The starting design is an 86-residue helical minibinder that lays its second helix across the target, an AraC family transcriptional regulator from Streptomyces.

Target sequence: MSTARALPWSVRDCAGHLGVSVSHLNEAVKAAMGRTPGELLRQARVHEAKRLLACTDLTVRQVADRVGFGDPAYFCRFFRRETGATPGDFRRGGGDIHHDHRIASIAPPGPAT

Starting binder: MFSLLKKLKDSSDLYKLSMFAELAVAVIVHAVKNIKSPEEREKKIDERIDRFVKKAKEEFPDISDEDIEEVAKEVKKTVKDLLKKQ

Co-folded model of the target and the binder:
Amino acid sequence: MSTARALPWSVRDCAGHLGVSVSHLNEAVKAAMGRTPGELLRQARVHEAKRLLACTDLTVRQVADRVGFGDPAYFCRFFRRETGATPGDFRRGGGDIHHDHRIASIAPPGPAT
Amino acid sequence: MFSLLKKLKDSSDLYKLSMFAELAVAVIVHAVKNIKSPEEREKKIDERIDRFVKKAKEEFPDISDEDIEEVAKEVKKTVKDLLKKQ
């Protein structure tokens, strides 16, 4: 069961642990890496979700809850945006992104989009 | 193997530590990039690494000291590599 306090992946929490303001953390991460703390936190959530999908039998709903999403549908959309695959597809692929060759009768020309 | 998977299932703190370490790299580089003396810069890096280790031990009590120290070594190495690119 999710708790409102238990979003363990907040930029504010990280800034507090590092002894800096959120504004300072934003500036430091952008200056050093060209990225935001939010981007790094998203990567951490995706990485943990991938681990849970590959290494446990938790349902997609349970994985979403464990990585701080209250809505499994939003988690699935987020996961696909970040990885290119749904959580279910990722689990079936053994933790890697692979072609789904179930139907391959139509060979499109190179990428159209 | 099964015991390792069970441990990983119960210990999401390793991912938080890894993300915390990446943020620490950024903060340390930013804090020391304006220090002109290489000797003073190295000293400040070590002070910040010590702070990171202390905080990590406080926030991640289930992670071994060995793992925290290994992460801290990677943080220091990454900081120094980033400073060399400047």
């Amino acid at each position: 069961m999710s708790t409102a306090r238990a979003l363990p992946w907040s930029v504010r929490d990280c800034a507090g642990h590092l002894g800096v303001s959120v504004s300072h953390l934003n500036e430091a991460v952008k200056a050093a890496m060209g990225r935001t703390p939010g981007e790094l936190l998203r990567q951490a959530r995706v990485h943990e979700a991938k681990r849970l999908l590959a290494c446990t039998d938790l349902t997609v709903r349970q994985v979403a809850d464990r990585v701080g999403f209250g809505d499994p549908a939003y988690f699935c959309r987020f996961f696909r945006r970040e990885t290119g695959a749904t959580p279910g597809d990722f689990r079936r692929g053994g933790g890697d992104i692979h072609h789904d060759h179930r139907i391959a009768s139509i060979a499109p020309p190179g990428p159209a989009t | 193997m099964f015991s390792l998977l069970k441990k990983l299932k119960d210990s999401s703190d390793l991912y938080k530590l890894s993300m915390f370490a990446e943020l620490a790299v950024a903060v340390i580089v930013h804090a020391v990039k304006n220090i002109k003396s290489p000797e003073e810069r190295e000293k400040k890096i070590d002070e910040r690494i010590d702070r990171f280790v202390k905080k990590a031990k406080e926030e991640f009590p289930d992670i071994s000291d060995e793992d925290i120290e290994e992460v801290a070594k990677e943080v220091k190495k990454t900081v120094k590599d980033l400073l060399k690119k400047q």

Along that helix, Tyr15 and Lys16 sit by target Glu48 and Trp9, respectively. Met19, Phe20 and Leu23 cover a largely nonpolar surface that includes target Cys14, Leu18, Leu40 and Leu41, and His30 reaches target Glu27. From the third helix, Lys55 and Glu59 meet target His17.

All structures and binding effects here are computed, and none has been tested by experiment. Each design mutates the incumbent, the best binder so far, and is compared with it.

## Design 1

Problem. Binder Lys16 rests on target Pro8 and Trp9, Phe20 on His17 and Leu18, and Ala26 on Val29. Should Lys16Met, Phe20Asp and Ala26Ile go into affinity maturation?

Solution. No; they are predicted to undermine binding severely. The model finds no reliable placement for the binder. A charge in a nonpolar patch and extra bulk at 26 are plausible causes, though neither is tested alone.

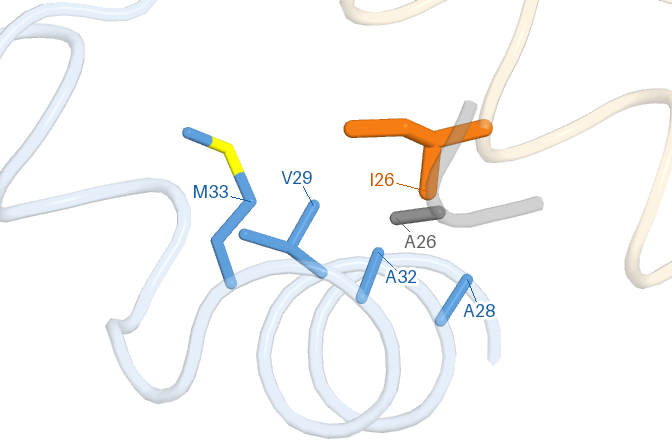
Ala26Ile near target Val29, with the old side chain gray, the new one orange and target residues blue. Each close-up shows one of several predicted models, with close polar atoms joined by dashes; the discussion ignores those that don't recur across predictions.

## Design 2

Problem. Binder Met19 contacts target Trp9, Leu41 and Ala44, while Lys55 contacts His17. Does the Met19Val, Lys55Leu variant bind more tightly?

Solution. No; predicted binding is weaker. Val19 only grazes target Leu41, and Leu55 hardly reaches His17. Both side chains may be too short for their sites.

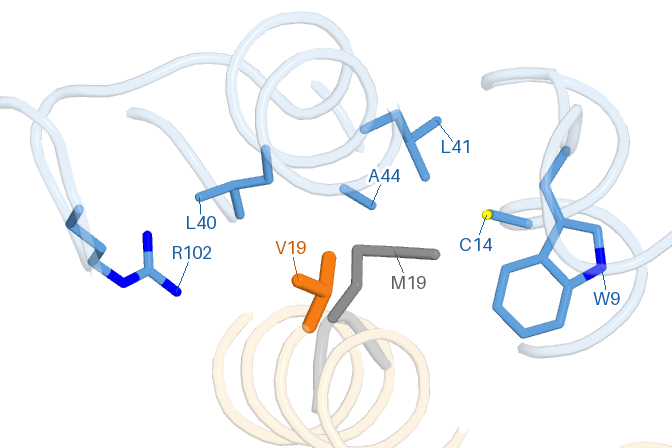
Met19Val among target Trp9, Leu41 and Ala44.

## Design 3

Problem. Binder Lys55, in the third helix, leans on target His17. Does Lys55Arg give better affinity?

Solution. No, computed affinity is about equal. Arginine keeps that contact, so one long, basic side chain apparently serves as well as the other. The starting design remains the incumbent.

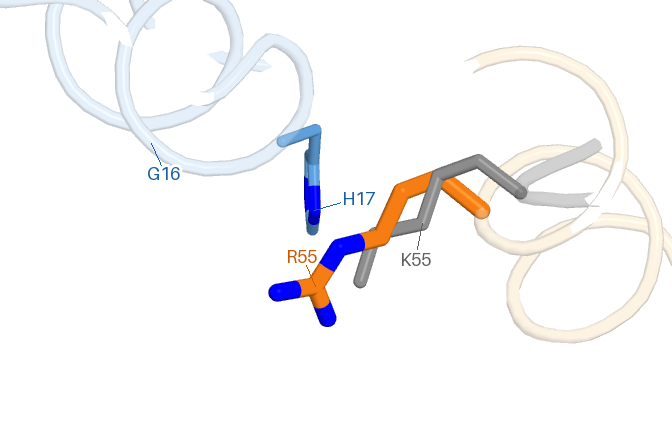
Lys55Arg beside target Gly16 and His17.

## Design 4

Problem. Binder Met19 meets target Trp9, Leu41 and Ala44; Phe20 meets His17 and Leu18; His30 meets Glu27 and Ala28. How would binding shift with Met19Leu, Phe20Leu and His30Tyr?

Solution. It is predicted to strengthen, and all three carry forward. Leu19 settles on target Leu40 and Leu41, and Leu20 on Trp9, Cys14 and His17. Tyr30 adds target His24 and a hydrogen bond to Glu27. The leucines may fit the nonpolar surface better while tyrosine extends the interface, but their shares cannot be separated.

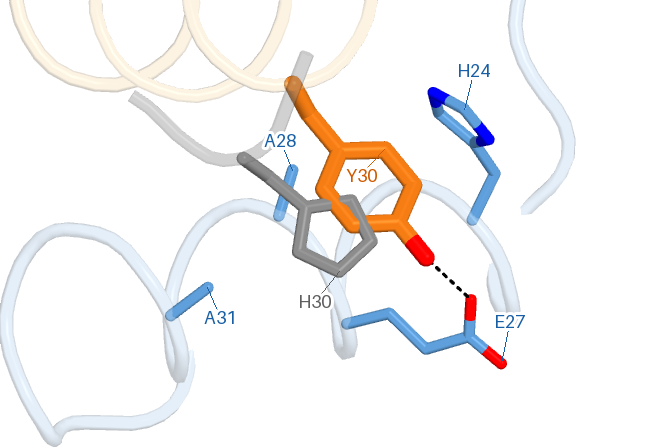
His30Tyr with target His24, Glu27, Ala28 and Ala31.

## Design 5

Problem. Binder Asp10, in the first helix, forms a salt bridge with target Arg51. Glu22 touches target Met33, and Glu59 touches His17. Do Asp10Asn, Glu22Leu and Glu59Gln bring stronger binding?

Solution. No, modelled binding weakens. Neutral Asn10 loses the salt bridge, a possible cause. Gln59 stays on target His17, and Leu22 adds Leu40, but binder Leu19 loses its own contact with Leu40.

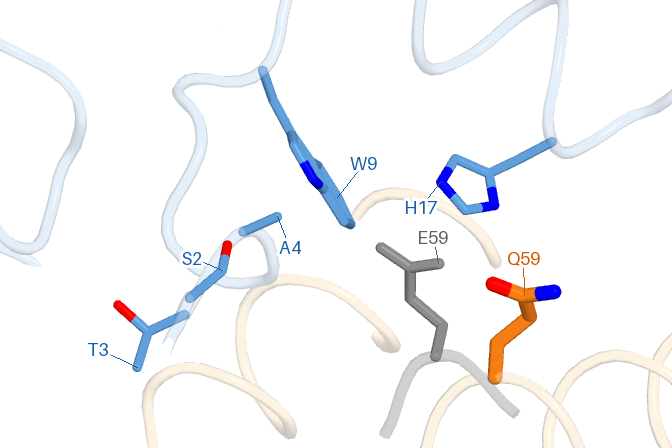
Glu59Gln near target Trp9 and His17.

## Design 6

Problem. Binder Met1 and Lys6, near the N-terminus, have no lasting target contacts, and Glu22 lies on target Met33. Should Met1Phe, Lys6Met and Glu22Leu go into maturation?

Solution. No; they are predicted to undermine binding greatly. Phe1 brushes target Met33, Met6 brushes His47, and Leu22 stays on Met33. These small contact changes do not explain so large a loss.

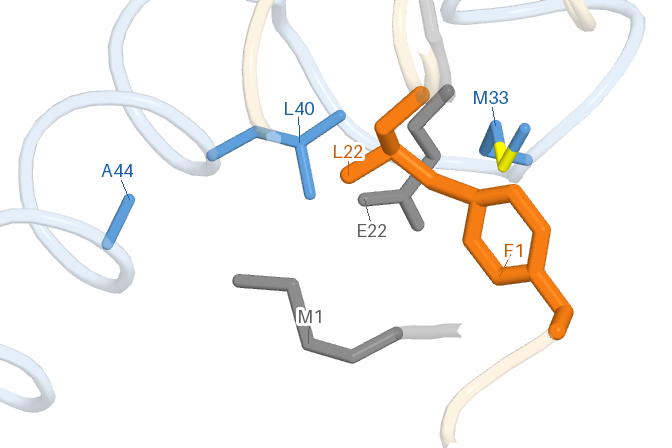
Glu22Leu and Met1Phe with target Met33, Leu40 and Ala44.

## Design 7

Problem. Binder Ala26, in the second helix, presses on target Ala28 and Val29. Does the Ala26Gly variant bind more tightly?

Solution. Yes, it is predicted to, and it becomes the incumbent. Gly26 only skims the target, but binder Leu19 gains target Cys14 and Leu23 gains Val29. Glycine usually destabilizes a helix, yet here removing a methyl group may let the neighbors seat more closely.

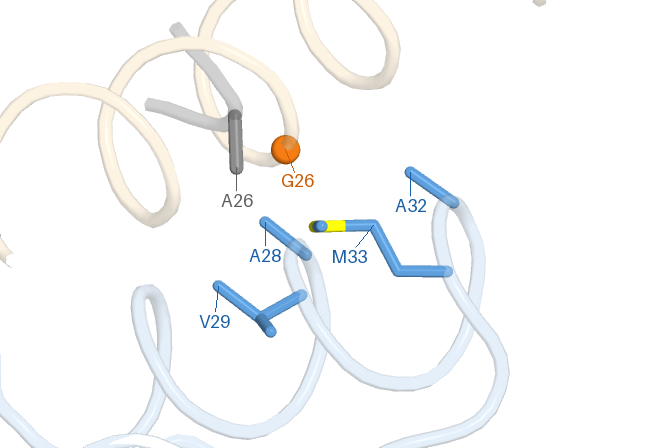
Ala26Gly facing target Ala28, Val29, Ala32 and Met33.

## Design 8

Problem. Binder Ser11, in a loop, hydrogen-bonds to target Glu48 and Arg51. Leu20 contacts target Trp9, Cys14 and His17, and Gly26 skims Ala28 and Val29. Do Ser11Asn, Leu20Phe and Gly26Ala give better affinity?

Solution. No, predicted affinity is far poorer. Asn11 loses both hydrogen bonds, Phe20 trades target Cys14 for Leu18, and Ala26 presses on Ala28 and Val29 again. The binder shifts, making some new contacts but pulling Leu23 off target Pro37. Added bulk at 20 and 26 may unseat the helix.

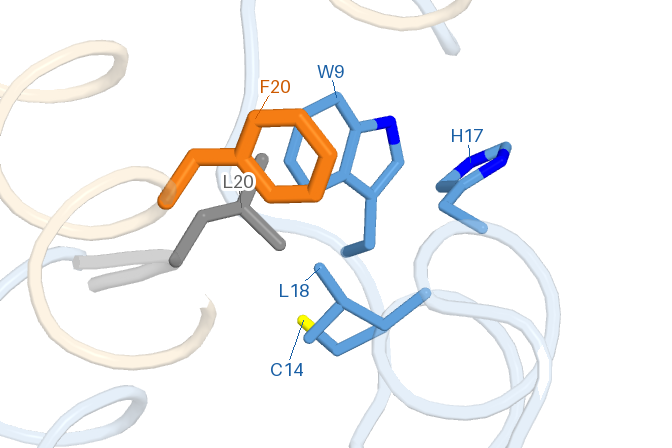
Leu20Phe among target Trp9, Cys14, His17 and Leu18.

## Design 9

Problem. Binder Tyr30 covers target His24, Glu27, Ala28 and Ala31 and hydrogen-bonds to Glu27. Phe60, in a loop, rests on target Trp9. How would binding shift with Tyr30Leu and Phe60Leu?

Solution. It is expected to weaken. Leu60 still meets target Trp9, but Leu30 retains only His24 and Ala28. Losing the tyrosine ring and its hydroxyl is the likelier cause.

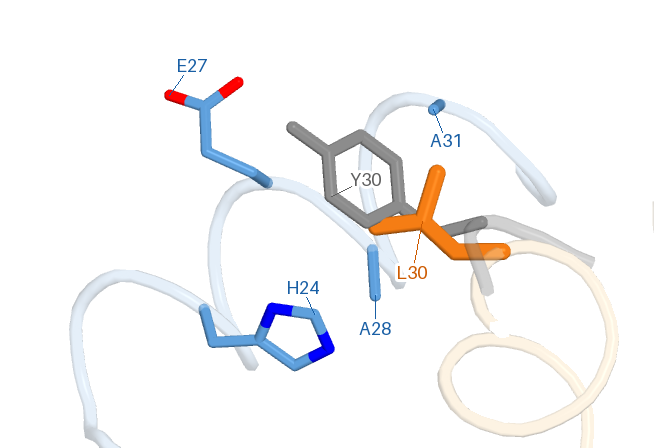
Tyr30Leu with target His24, Glu27, Ala28 and Ala31.

## Design 10

Problem. Binder Glu22 lies against target Leu40. Does Glu22Lys bring stronger binding?

Solution. No; predicted binding matches the incumbent's. Lys22 reaches the target's C-terminal tail, touching Ile106 and hydrogen-bonding to the Ser105 backbone, while binder Leu23 gains target Leu18. Tolerance of a charge reversal suggests that no specific charge is needed here.

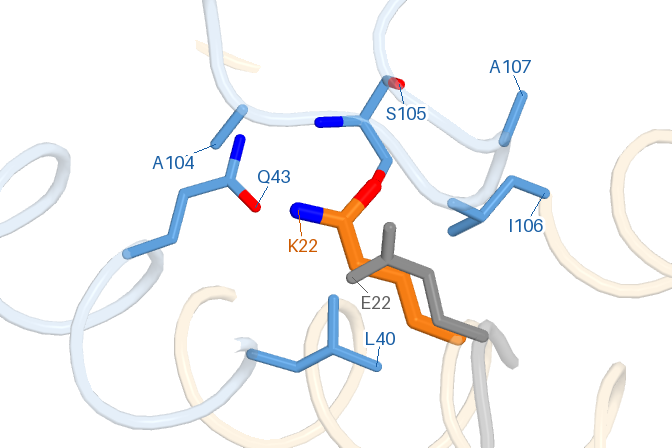
Glu22Lys with target Leu40, Ser105 and Ile106.

## Design 11

Problem. Binder Ser11 hydrogen-bonds to target Glu48 and Arg51, and Glu22 contacts Leu40. Should Ser11Asn and Glu22Leu go into maturation?

Solution. No; they seem to undermine modelled binding. Asn11 gives up those bonds and rests on target Arg66. Leu22 covers target Met33 and Leu40, while binder Leu19 loses Cys14 and Leu40. Both designs with Asn11 lose the serine's bonds and fare worse, which suggests a role for them without isolating it.

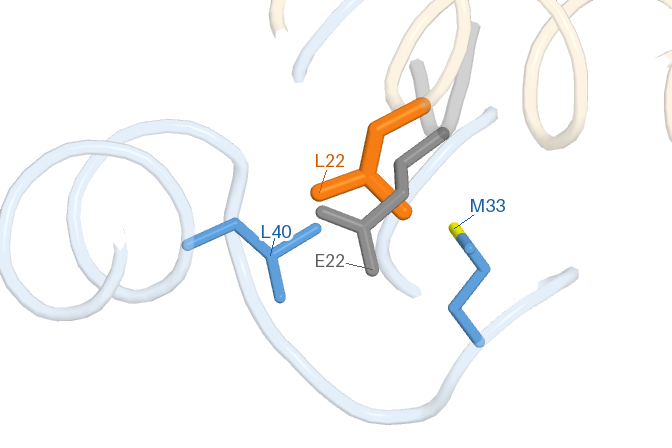
Glu22Leu beside target Met33 and Leu40.

## Design 12

Problem. Binder Lys9, in the first helix, has no stable target contact, while Tyr15 sits on target Ala44 and Glu48. Does the Lys9Ala, Tyr15Trp variant bind more tightly?

Solution. Yes, predicted binding is tighter, and both mutations join the incumbent. Trp15 adds target Arg45 and Val67 and hydrogen-bonds to the Arg66 backbone. Binder Glu22 gains target Met33, though Leu19 loses Cys14. Ala9 stays out of contact, so the larger indole ring and its NH donor are the more plausible source, although untested alone.

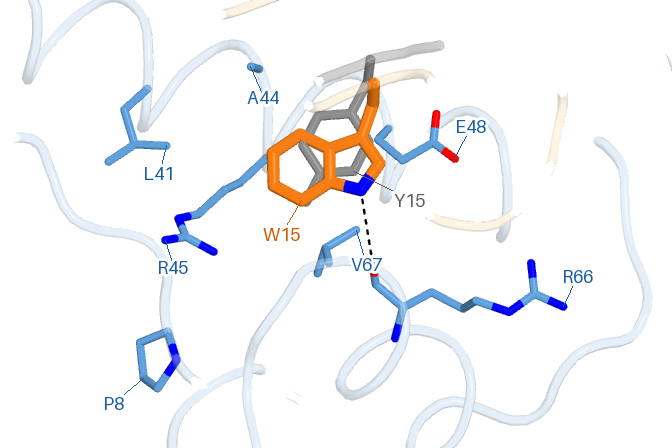
Tyr15Trp among target Ala44, Arg45, Glu48, Arg66 and Val67.

## Design 13

Problem. Binder Lys16 lies on target Trp9, Val27 lightly touches Leu18, Val20, Leu25 and Ala28, and Glu59 meets His17. Do Lys16Ser, Val27Ala and Glu59Asp give better affinity?

Solution. No, computed affinity is much poorer. Ser16 leaves target Trp9, and Ala27 only brushes Leu25 and Ala28. Asp59 touches target Trp9 and hydrogen-bonds to His17, but the binder moves, and both Trp15 and Tyr30 lose their hydrogen bonds. Shortening three side chains together may remove support for the original placement.

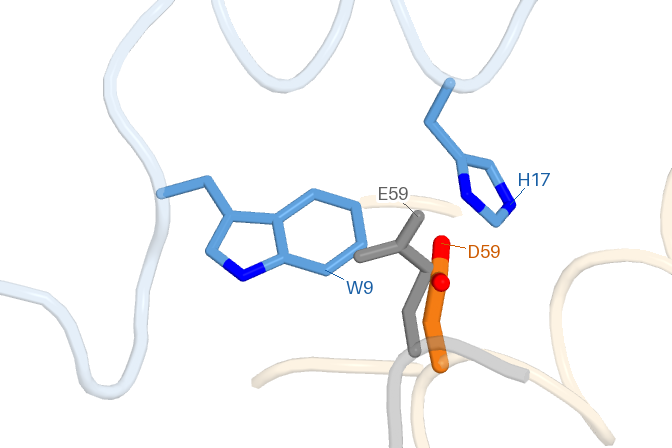
Glu59Asp beside target Trp9 and His17.

## Design 14

Problem. Binder Leu20 contacts target Trp9, Cys14 and His17; Gly26 skims Ala28, Ala32 and Met33; Lys55 meets His17. How would binding shift with Leu20His, Gly26Ala and Lys55Ile?

Solution. It is predicted to weaken sharply. Ile55 keeps target His17, but His20 exchanges Cys14 for Leu18, and Ala26 bears on Ala28 and Val29. Binder Leu23 loses target Val29 and Leu40. As in design 8, a ring at 20 and a methyl at 26 may hinder close seating.

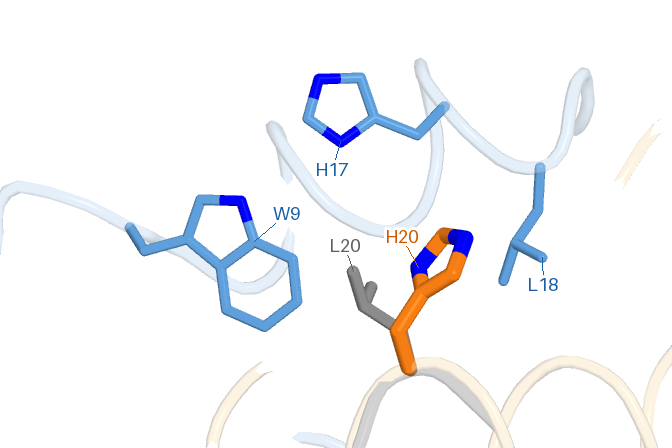
Leu20His with target Trp9, His17 and Leu18, with the old binder superimposed on the new pose.

## Design 15

Problem. Binder Glu22 contacts target Met33 and Leu40, and Val27 lightly touches Leu18, Val20, Leu25 and Ala28. Do Glu22Leu and Val27Leu bring stronger binding?

Solution. No; modelled binding matches the incumbent's. Leu22 keeps the same partners, and Leu27 sits more firmly on target Leu18, Val20 and Leu25, while binder Lys55 loses His17. Gains and losses may cancel. Leu22 is thus not necessarily behind the earlier declines that included it.

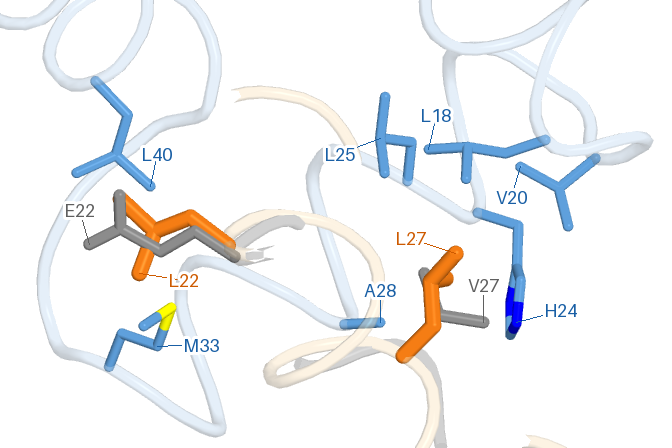
Val27Leu and Glu22Leu with target Leu18, Val20, Leu25, Met33 and Leu40.

## Design 16

Problem. Binder Ser12, in a loop, touches target Arg66; Leu20 touches Trp9, Cys14 and His17; Glu22 touches Met33 and Leu40. Should Ser12Leu, Leu20Met and Glu22Tyr go into maturation?

Solution. No; they are predicted to undermine binding. Leu12 loses contact, Met20 meets only target Trp9 and Leu18, and Tyr22 turns to Pro109 in the tail. Binder Trp15 also loses its hydrogen bond. Any of these losses could contribute.

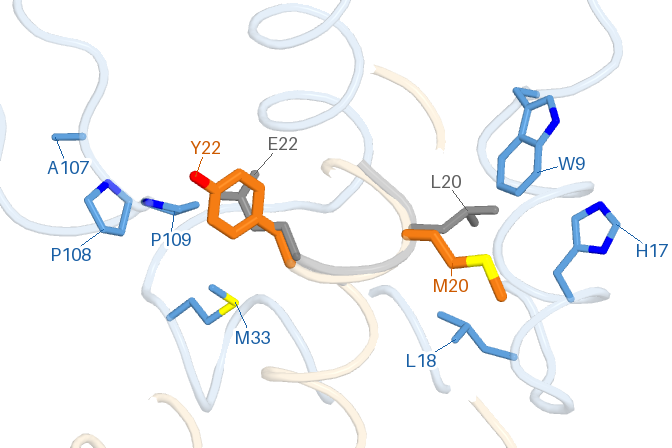
Leu20Met and Glu22Tyr with target Trp9, Leu18, Met33 and Pro109.

## Design 17

Problem. Binder Phe60 rests on target Trp9. Does the Phe60Met variant bind more tightly?

Solution. No, predicted binding is essentially unchanged. Met60 only grazes the tryptophan, suggesting that this loop contact contributes little. That also points toward Tyr30Leu as the cause in design 9.

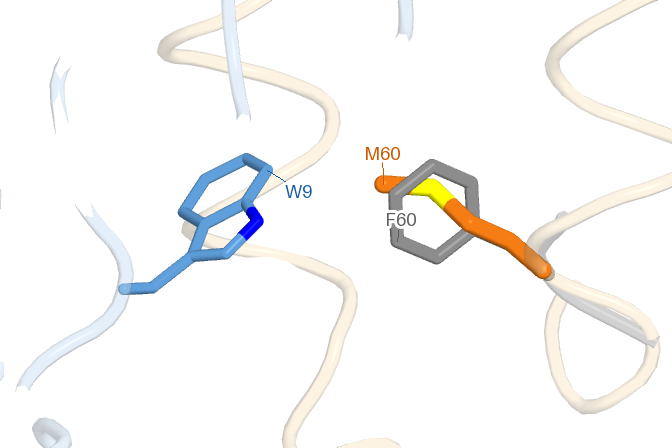
Phe60Met beside target Trp9, with the old binder superimposed on the new pose.

## Design 18

Problem. Binder Lys16 meets target Trp9, and Lys55 meets His17. Leu23 sits among target Cys14, Leu18, Val29, Pro37 and Leu40. Do Lys16Arg, Leu23Tyr and Lys55Arg give better affinity?

Solution. No, computed affinity is about equal, so the incumbent stays. Arg16 keeps target Trp9, and Arg55 hydrogen-bonds to the backbone of Gly16 and His17. Tyr23 swaps target Leu18 for Leu25 and bonds to the Pro37 backbone. The site appears to have room for a ring, but new hydrogen bonds may merely replace bonds to water.

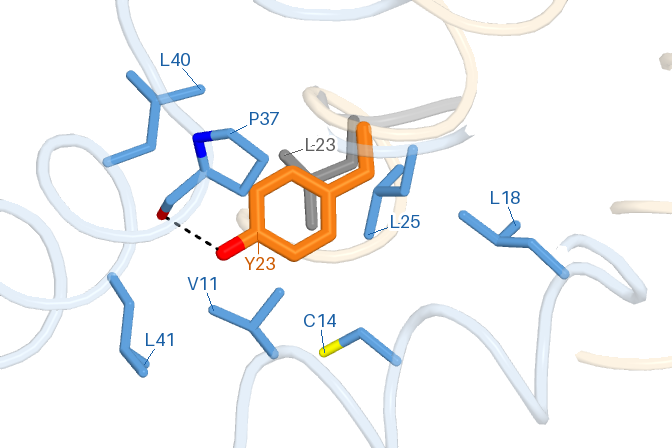
Leu23Tyr among target Cys14, Leu18, Leu25, Pro37 and Leu40.

## Design 19

Problem. Binder Lys16 lies on target Trp9, and Leu19 on Leu40, Leu41 and Ala44. How would binding shift with Lys16Glu and Leu19Phe?

Solution. It is expected to weaken. Glu16 moves to target Leu7, and although Phe19 keeps the same partners, the binder shifts. Trp15 loses its hydrogen bond, Leu20 leaves target Trp9, and Leu23 leaves Leu40. The ring may be too bulky, or glutamate may suit the face of Trp9 less well than a cation does.

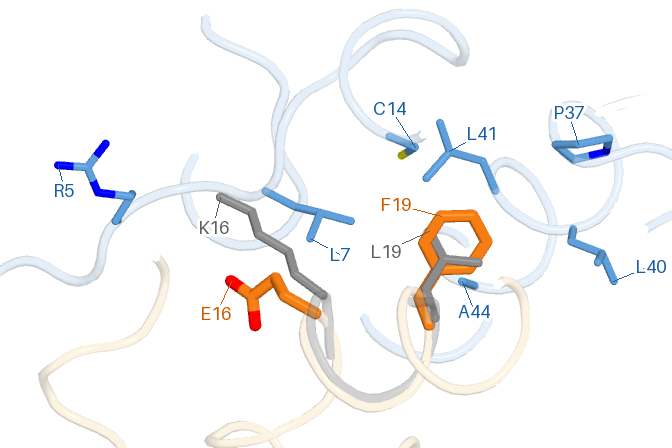
Leu19Phe and Lys16Glu with target Leu7, Leu40, Leu41 and Ala44.

## What the target favors

The best binder is design 12, carrying Lys9Ala, Tyr15Trp, Met19Leu, Phe20Leu, Ala26Gly and His30Tyr. It is predicted to bind far better than the start, with a confidently modelled interface.

Final binder: MFSLLKKLADSSDLWKLSLLAELAVGVIVYAVKNIKSPEEREKKIDERIDRFVKKAKEEFPDISDEDIEEVAKEVKKTVKDLLKKQ

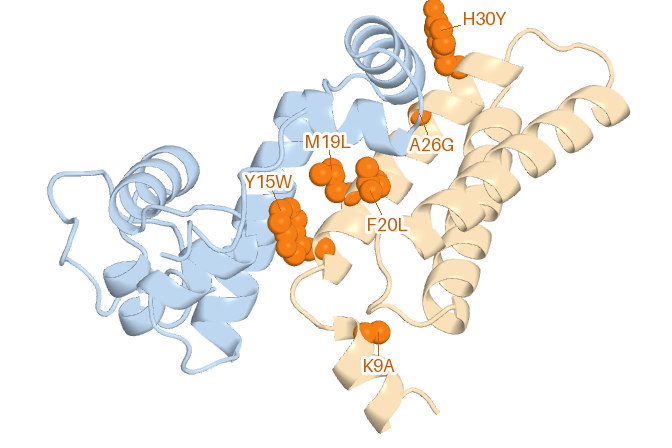
The final complex, with the target pale blue, the binder pale orange and side chains that differ from the start as orange spheres.

The predictions favor a closely seated second helix with a nonpolar center. Binder leucines at 19, 20 and 23 cover target Trp9, Cys14, Leu18, Leu40 and Leu41, with tyrosine apparently tolerated at 23. Glycine is preferred at 26, the only gain traced to a single mutation. Aromatic hydrogen-bond donors suit both ends: Trp15 for the target Arg66 backbone and Tyr30 for target Glu27. A long, basic side chain at 16 appears to suit target Trp9.

Binder positions 22, 55 and 60 accept some substitutions without predicted gain. The models argue against added bulk at 26 and, less certainly because these mutations come in groups, against replacing Leu20, using valine or phenylalanine at 19, putting serine or glutamate at 16, and removing the polar contacts of Asp10, Ser11 or Tyr30.